User: The target is a bacterial BrnT family toxin: MLLFEWDSDKAKKNLQTHGASFEEASTTFGDPLSLTIHDPLHSEREERFVLIGYSYANRLLIVVHTERGDRTRIVSARKATPKERNQYREENAKRQ

The starting design is an 89-residue minibinder: SEEELRRFIKVAAKQLREKTIFLIAAVSQEIKKASGKKDRDLEEVFNDLNALLAKIIEAEKGPVSKEEYEALNSEFKDIFKRVQAARKQ

Backbone model:
């Protein structure tokens, strides 16, 4: 069972800016076809991971998260762009 | 770096284990909704998912290699496609 956490002020700003709550974002981790990529080139010393997956509201989201101990910390969430949506479809169409 | 890749793979494997557990529960519900009728395709999927879960748990007892993770993930995707086929006409 995944345990989620986040900064409440960042969650509020994210909802205002991107129209996505971190509660909804957390549900993308249950998408069987979700894709996770490493984002090592961004500025922070903390490692960031990017998850692409459908939420319970049937929206394809891009969720940036970090991992600390047993918890998954959500940093940001937004709707996928058309290019990212195509990437999700193409990666999941491959036989892997 | 090698250490960064190892940490990424550990996170990805944890997520794969959780997704496998969720799918097992979903398939179990579908089998129960068949009102006692056997759906051979769903039962085969259920068994394959449990075998996959055991493989993931065993792999997580030590460092998971990129190749090992990719194989487990590919197996999961193949099984998931079978779930979709079994529940669609």
């Amino acid at each position: 069972m995944l345990l989620f956490e986040w900064d409440s002020d960042k969650a509020k700003k994210n909802l205002q800016t991107h129209g996505a709550s971190f509660e909804e974002a957390s549900t993308t981790f249950g998408d069987p076809l979700s894709l996770t990529i490493h984002d090592p080139l961004h500025s922070e010393r903390e490692e960031r991971f990017v998850l692409i997956g459908y939420s319970y509201a049937n929206r394809l989201l891009i969720v940036v998260h970090t991992e600390r101990g047993d918890r998954t910390r959500i940093v940001s969430a937004r709707k996928a762009t058309p290019k990212e949506r195509n990437q999700y479809r193409e990666e999941n169409a491959k036989r892997q | 770096s090698e250490e960064e890749l190892r940490r990424f793979i550990k996170v990805a494997a944890k997520q794969l284990r959780e997704k496998t557990i969720f799918l097992i529960a979903a398939v179990s519900q579908e089998i129960k909704k068949a009102s006692g009728k056997k759906d051979r395709d769903l039962e085969e999927v259920f068994n394959d998912l449990n075998a996959l879960l055991a493989k993931i748990i065993e792999a997580e007892k030590g460092p998971v290699s990129k190749e090992e993770y990719e194989a487990l993930n590919s197996e999961f995707k193949d099984i998931f496609k079978r779930v979709q086929a079994a529940r669609k006409q």

How does it sit?

Expert: Mainly on its first helix. There Phe8, Val11 and Gln15 lie against the target's strands, Arg7 and Lys14 form salt bridges with target Glu47 and Glu67, and Glu18 meets the target's N-terminus. Binder Lys19 and Phe22, with Phe76 and Phe80 from helix 3, cover the target from Gly30 to Ser34. All structures and binding effects here are computed, not measured.

User: What does the first step, p.Phe76Trp, do?

Expert: It comes out behind the start in the prediction. Binder Phe76 rests on target Pro32, whereas the variant cannot be placed reliably. The larger ring may not fit against that loop.

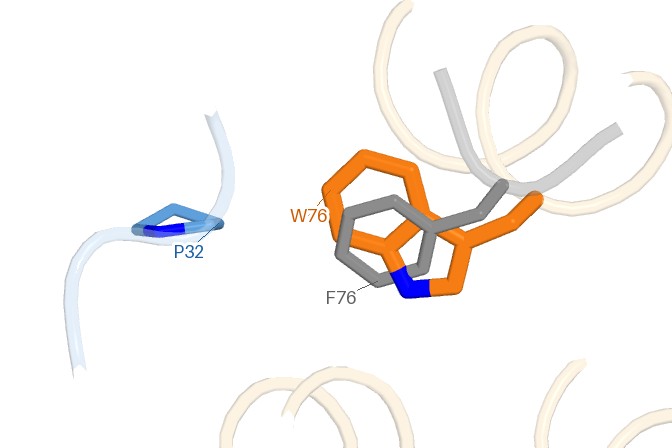
The p.Phe76Trp swap, with the old side chain gray, the new one orange and target Pro32 blue. Only one of the repeated predictions is pictured each time, with dashes for its possible hydrogen bonds; only those that persist from model to model count as bonds in the text.

User: And p.Lys19Tyr?

Expert: It is predicted to weaken binding greatly. Binder Lys19 lies along target Pro32 and hydrogen-bonds to the Ser34 backbone. Tyrosine yields no dependable pose, perhaps because a rigid ring cannot mimic that flexible reach.

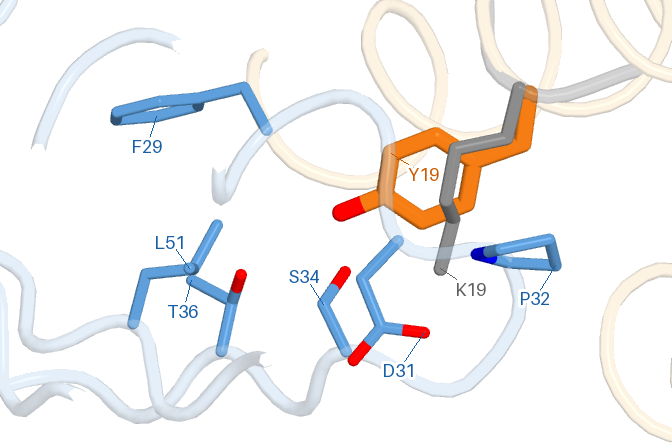
The p.Lys19Tyr variant laid onto the earlier pose, near target Pro32 and Ser34.

User: What about p.Phe22Val?

Expert: This is a poorer predicted binder. The binder's ring covers target Gly30, where the absence of a side chain leaves backbone accessible. Valine may be too short to do likewise, though its placement is uncertain.

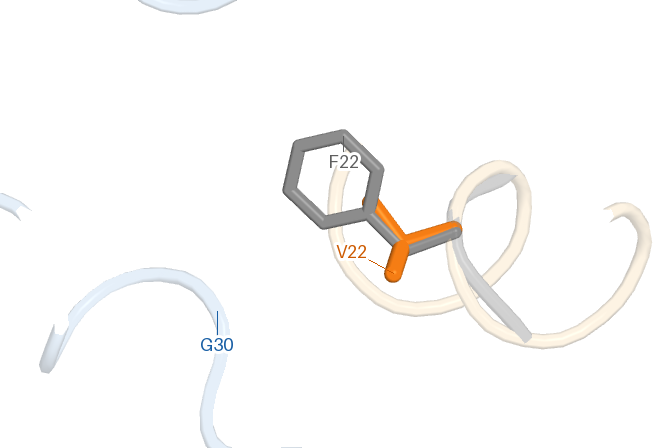
The p.Phe22Val swap beside target Gly30.

User: How does p.Arg7Asn fare?

Expert: It comes out about level in the prediction, so the start remains the incumbent, the best design so far. The salt bridge to target Glu47 becomes a hydrogen bond, which may compensate in this setting.

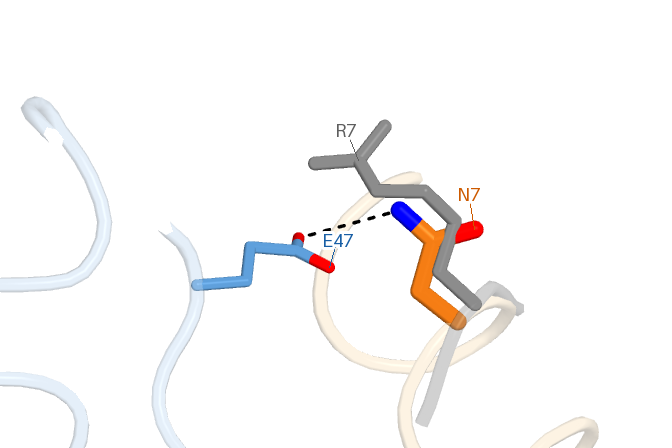
The p.Arg7Asn swap beside target Glu47.

User: What happens with p.Gln15Val?

Expert: It comes out far ahead in the prediction and becomes the incumbent. Glutamine touches target Phe29 and hydrogen-bonds to Thr36 and His65. Valine gives up those bonds and nestles against target Phe29 and Leu51, while binder Glu18 also reaches Phe29. This greasy patch apparently prefers a hydrophobic partner to an amide that must shed water to bind.

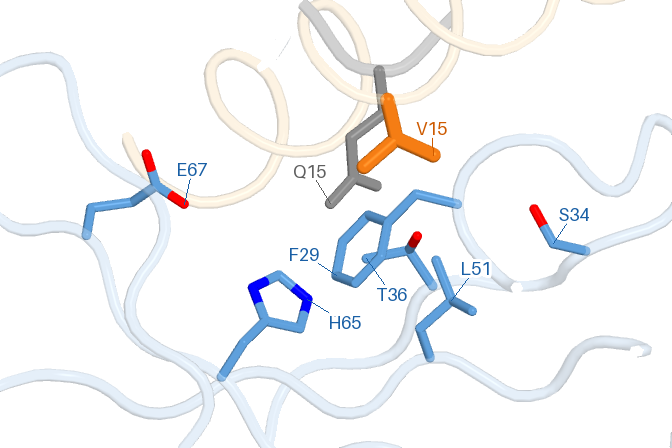
The p.Gln15Val swap among target Phe29, Thr36, Leu51 and His65.

User: With Val15 carried forward, what does p.Phe8Asn do?

Expert: Predicted binding weakens sharply. Binder Phe8 spans target Thr36, Ile37, His38 and Phe49. Small, polar asparagine probably cannot cover that surface, and the variant has no trustworthy pose.

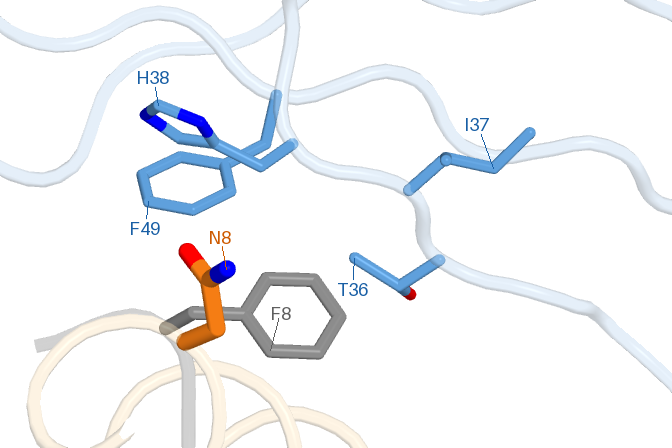
The p.Phe8Asn swap near target Thr36, Ile37, His38 and Phe49.

User: And p.Phe8Tyr?

Expert: It falls behind the incumbent in the prediction. Tyrosine stays against target Thr36 and hydrogen-bonds to its backbone, but loses Ile37, His38 and Phe49. Accommodating the hydroxyl may pull the ring out of place.

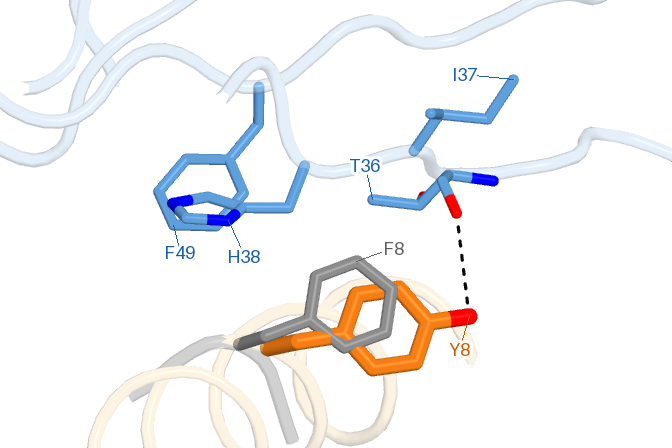
The p.Phe8Tyr swap near target Thr36, Ile37, His38 and Phe49.

User: What about p.Phe8Asn/p.Lys81Arg?

Expert: The result is a far poorer predicted binder, with no reliable placement. Binder Lys81, on helix 3, only grazes target Arg95. Asn8 does similar damage alone, so arginine shows no sign of rescuing it.

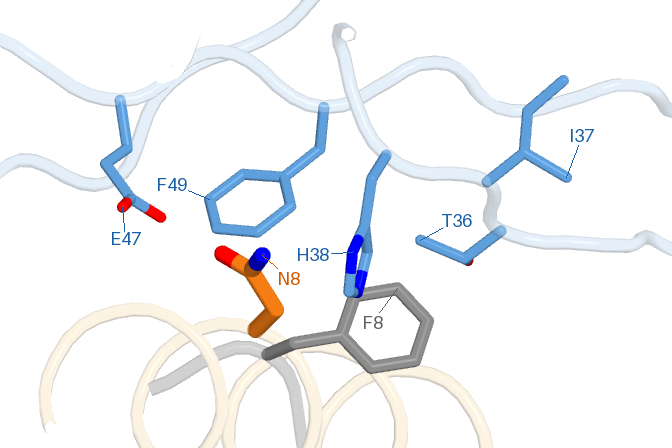
The p.Phe8Asn swap with target Thr36, His38, Glu47 and Phe49.

User: How does p.Arg7Asn do on this incumbent?

Expert: This time it is predicted to weaken binding. A hydrogen bond again replaces the salt bridge to target Glu47, and binder Lys19 gains contact with target Asp31. The contacts don't explain why the outcome differs.

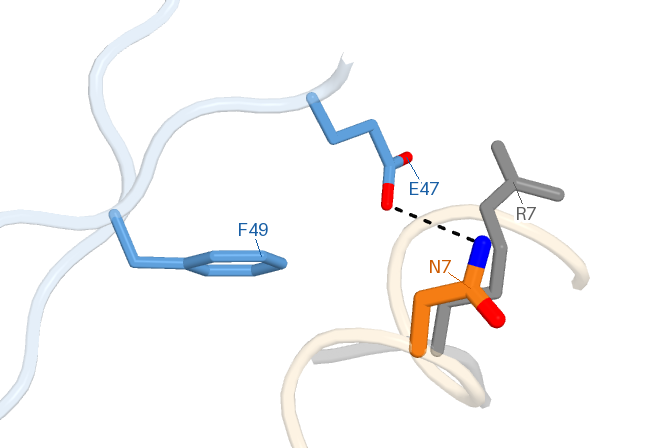
The p.Arg7Asn swap with target Glu47 and Phe49.

User: What comes of p.Val11Leu/p.Phe76Asp?

Expert: This step lands far behind in the prediction, without a credible pose. Binder Val11 sits against target Phe49 and Glu67, and binder Phe76 against target Pro32. Leucine might crowd the strands, or aspartate might be ill suited to proline's nonpolar ring; neither swap is isolated.

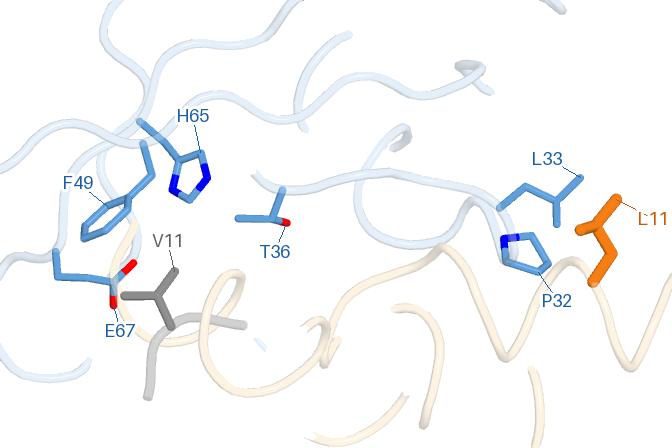
The p.Val11Leu swap laid onto the earlier pose, with target Phe49 and Glu67.

User: And p.Val15Ser/p.Arg17Met?

Expert: Binding is predicted to weaken greatly. Binder Ser15 only brushes target Phe29 and Leu51, while binder position 17, also on helix 1, skims target Met1 either way. Losing valine's hydrophobic contact is the likelier cause, though the swaps come together.

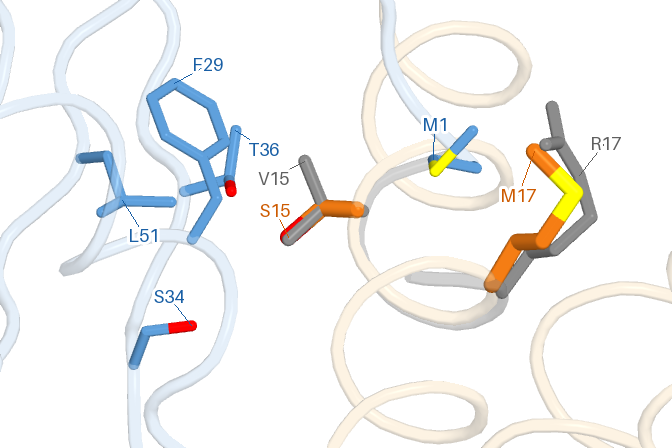
The p.Val15Ser/p.Arg17Met swaps with target Met1, Phe29 and Leu51.

User: What does p.Phe8Leu do?

Expert: It makes a much poorer predicted binder. Leucine meets the same target residues as phenylalanine, and binder Lys19 adds target Asp31, so the contacts alone don't explain it. A flat ring may fit the strands more closely than a branched chain.

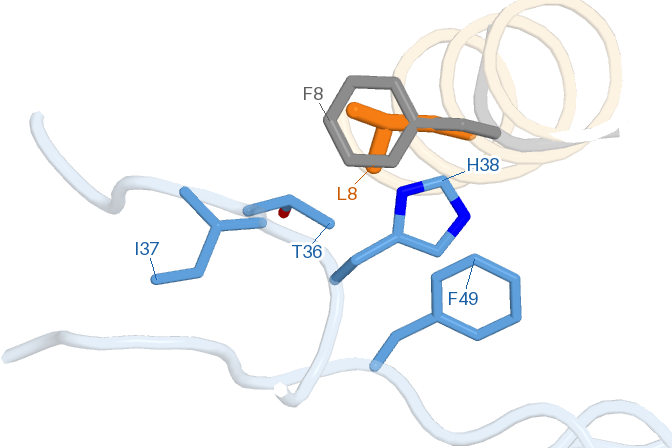
The p.Phe8Leu swap near target Thr36, Ile37, His38 and Phe49.

User: How about p.Ala12Leu?

Expert: It is predicted to strengthen binding greatly, and Leu12 joins Val15 in the incumbent. Alanine, on helix 1, has no consistent target contact, whereas leucine reaches target Thr36, plausibly filling a gap. Binder Lys14 also gains a hydrogen bond to target Thr72, and binder Lys19 trades its bond to the target's Pro32 backbone for closer contact with Ser34.

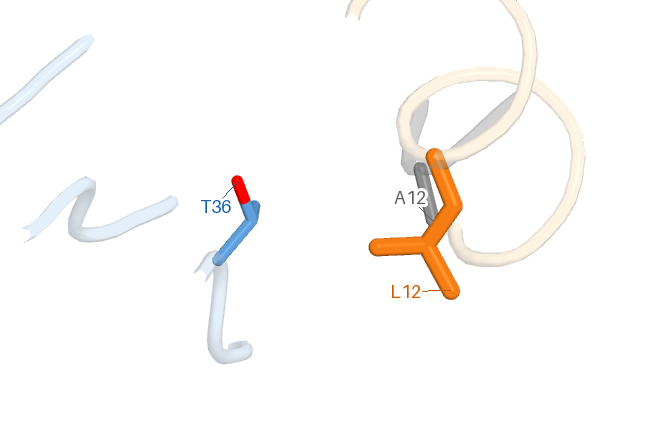
The p.Ala12Leu swap beside target Thr36.

User: From there, what about p.Phe8Met?

Expert: The prediction puts it far behind. Methionine keeps phenylalanine's target neighbours, although binder Lys14 loses its bond to target Thr72. As with leucine, hydrophobicity without the ring seems insufficient.

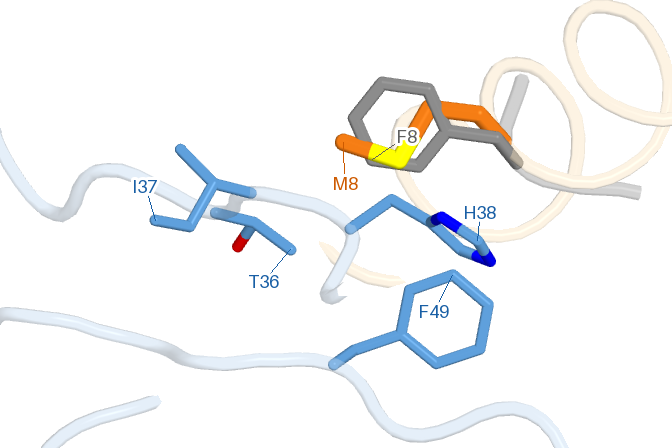
The p.Phe8Met swap near target Thr36, Ile37, His38 and Phe49.

User: And p.Arg7Ala/p.Phe8Val?

Expert: That is a far poorer predicted binder. Alanine abandons target Glu47, and valine retains only target His38 and Phe49. Binder Lys14 gains backbone bonds to target Gly69 and Arg71, while contacts with the target's N-terminus thin out. Either shortened side chain could contribute.

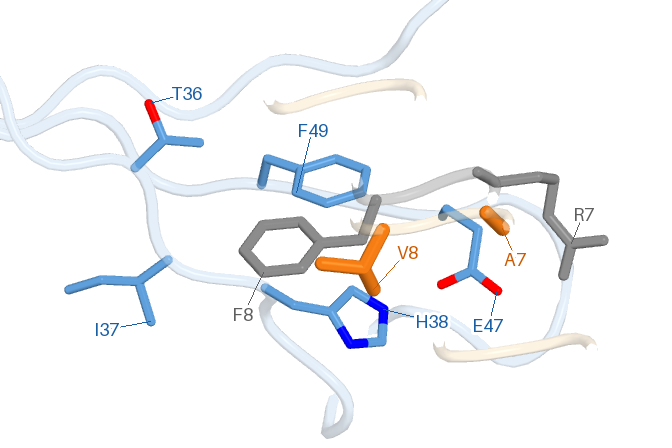
The p.Arg7Ala/p.Phe8Val swaps with target His38, Glu47 and Phe49.

User: What happens with p.Val15Ala/p.Glu18Gln?

Expert: It comes out behind in the prediction. Alanine scarcely reaches target Phe29 and loses Leu51. Glutamine keeps target Phe29 but releases Met1 and Leu2. New bonds from binder Lys14 to the target backbone at Gly69 through Arg71 apparently don't compensate, and neither swap can be blamed alone.

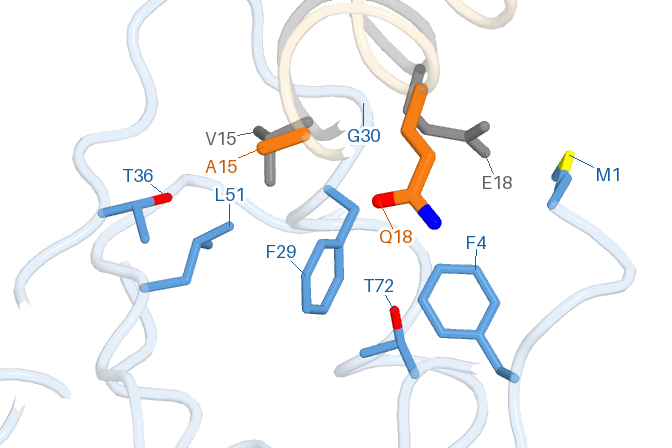
The p.Val15Ala/p.Glu18Gln swaps with target Met1, Phe29 and Leu51.

User: How does p.Glu18Ile/p.Lys77Leu fare?

Expert: It is a better predicted binder and becomes the incumbent. Isoleucine leaves target Met1 and Leu2, giving up a backbone hydrogen bond, and lies against target Phe4 and Phe29. On helix 3, leucine settles against target Arg95, which lysine only grazed. Binder Lys14 shifts its hydrogen bonding from target Thr72 to the Asp70 and Arg71 backbone, and binder Lys19 regains its bond to target Pro32. Covering aromatic rings and removing a positive charge near arginine could both help, but their shares are unknown.

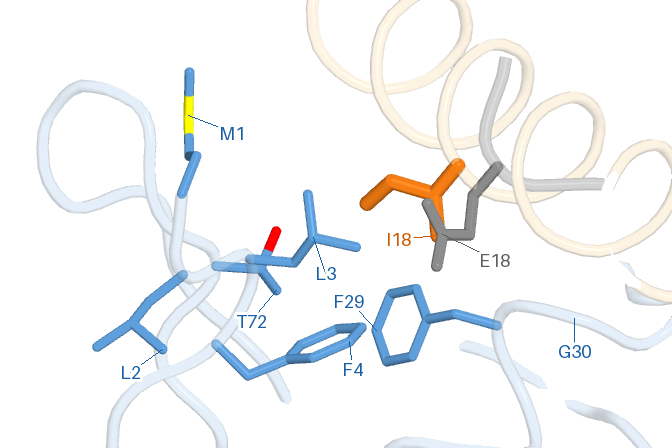
The p.Glu18Ile swap with target Met1, Leu2, Phe4 and Phe29.

User: Which design is best overall?

Expert: The one carrying p.Ala12Leu/p.Gln15Val/p.Glu18Ile/p.Lys77Leu, far ahead of the start in the prediction and with a confidently modelled interface: SEEELRRFIKVLAKVLRIKTIFLIAAVSQEIKKASGKKDRDLEEVFNDLNALLAKIIEAEKGPVSKEEYEALNSEFLDIFKRVQAARKQ

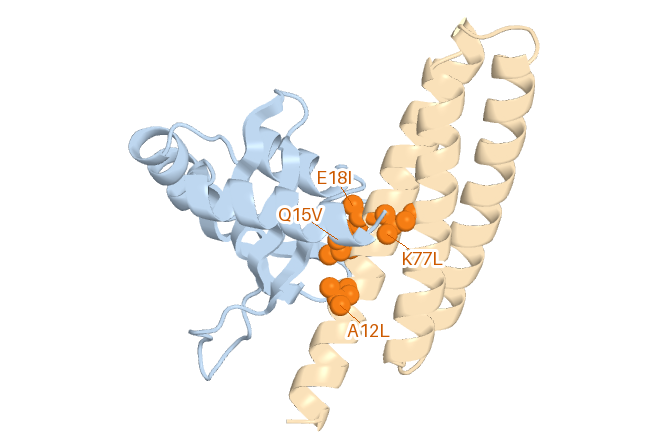
The final complex, with the target pale blue, the binder pale orange and side chains that differ from the start as orange spheres.

User: What does this target want from a binder?

Expert: The predictions favor a hydrophobic face on binder helix 1: phenylalanine at 8 across the target's strands, leucine at 12 against target Thr36, and valine at 15 against target Phe29, with binder Val11 alongside. Binder Ile18 and Leu77 are favored as a pair.

Around that face, the favored design keeps Arg7 and Lys14 for the target's glutamates, Lys19 for its loop backbone, and phenylalanines at 22 and 76 over target Gly30 and Pro32. Binder Phe80 also covers that loop but, like Lys14, is never varied.

The predictions argue most consistently against replacing binder Phe8, even with tyrosine or another hydrophobic residue. They also disfavor polar side chains at 15, tyrosine at 19, valine at 22 and tryptophan at 76. Close nonpolar fit appears to matter more than extra bulk or added hydrogen bonds.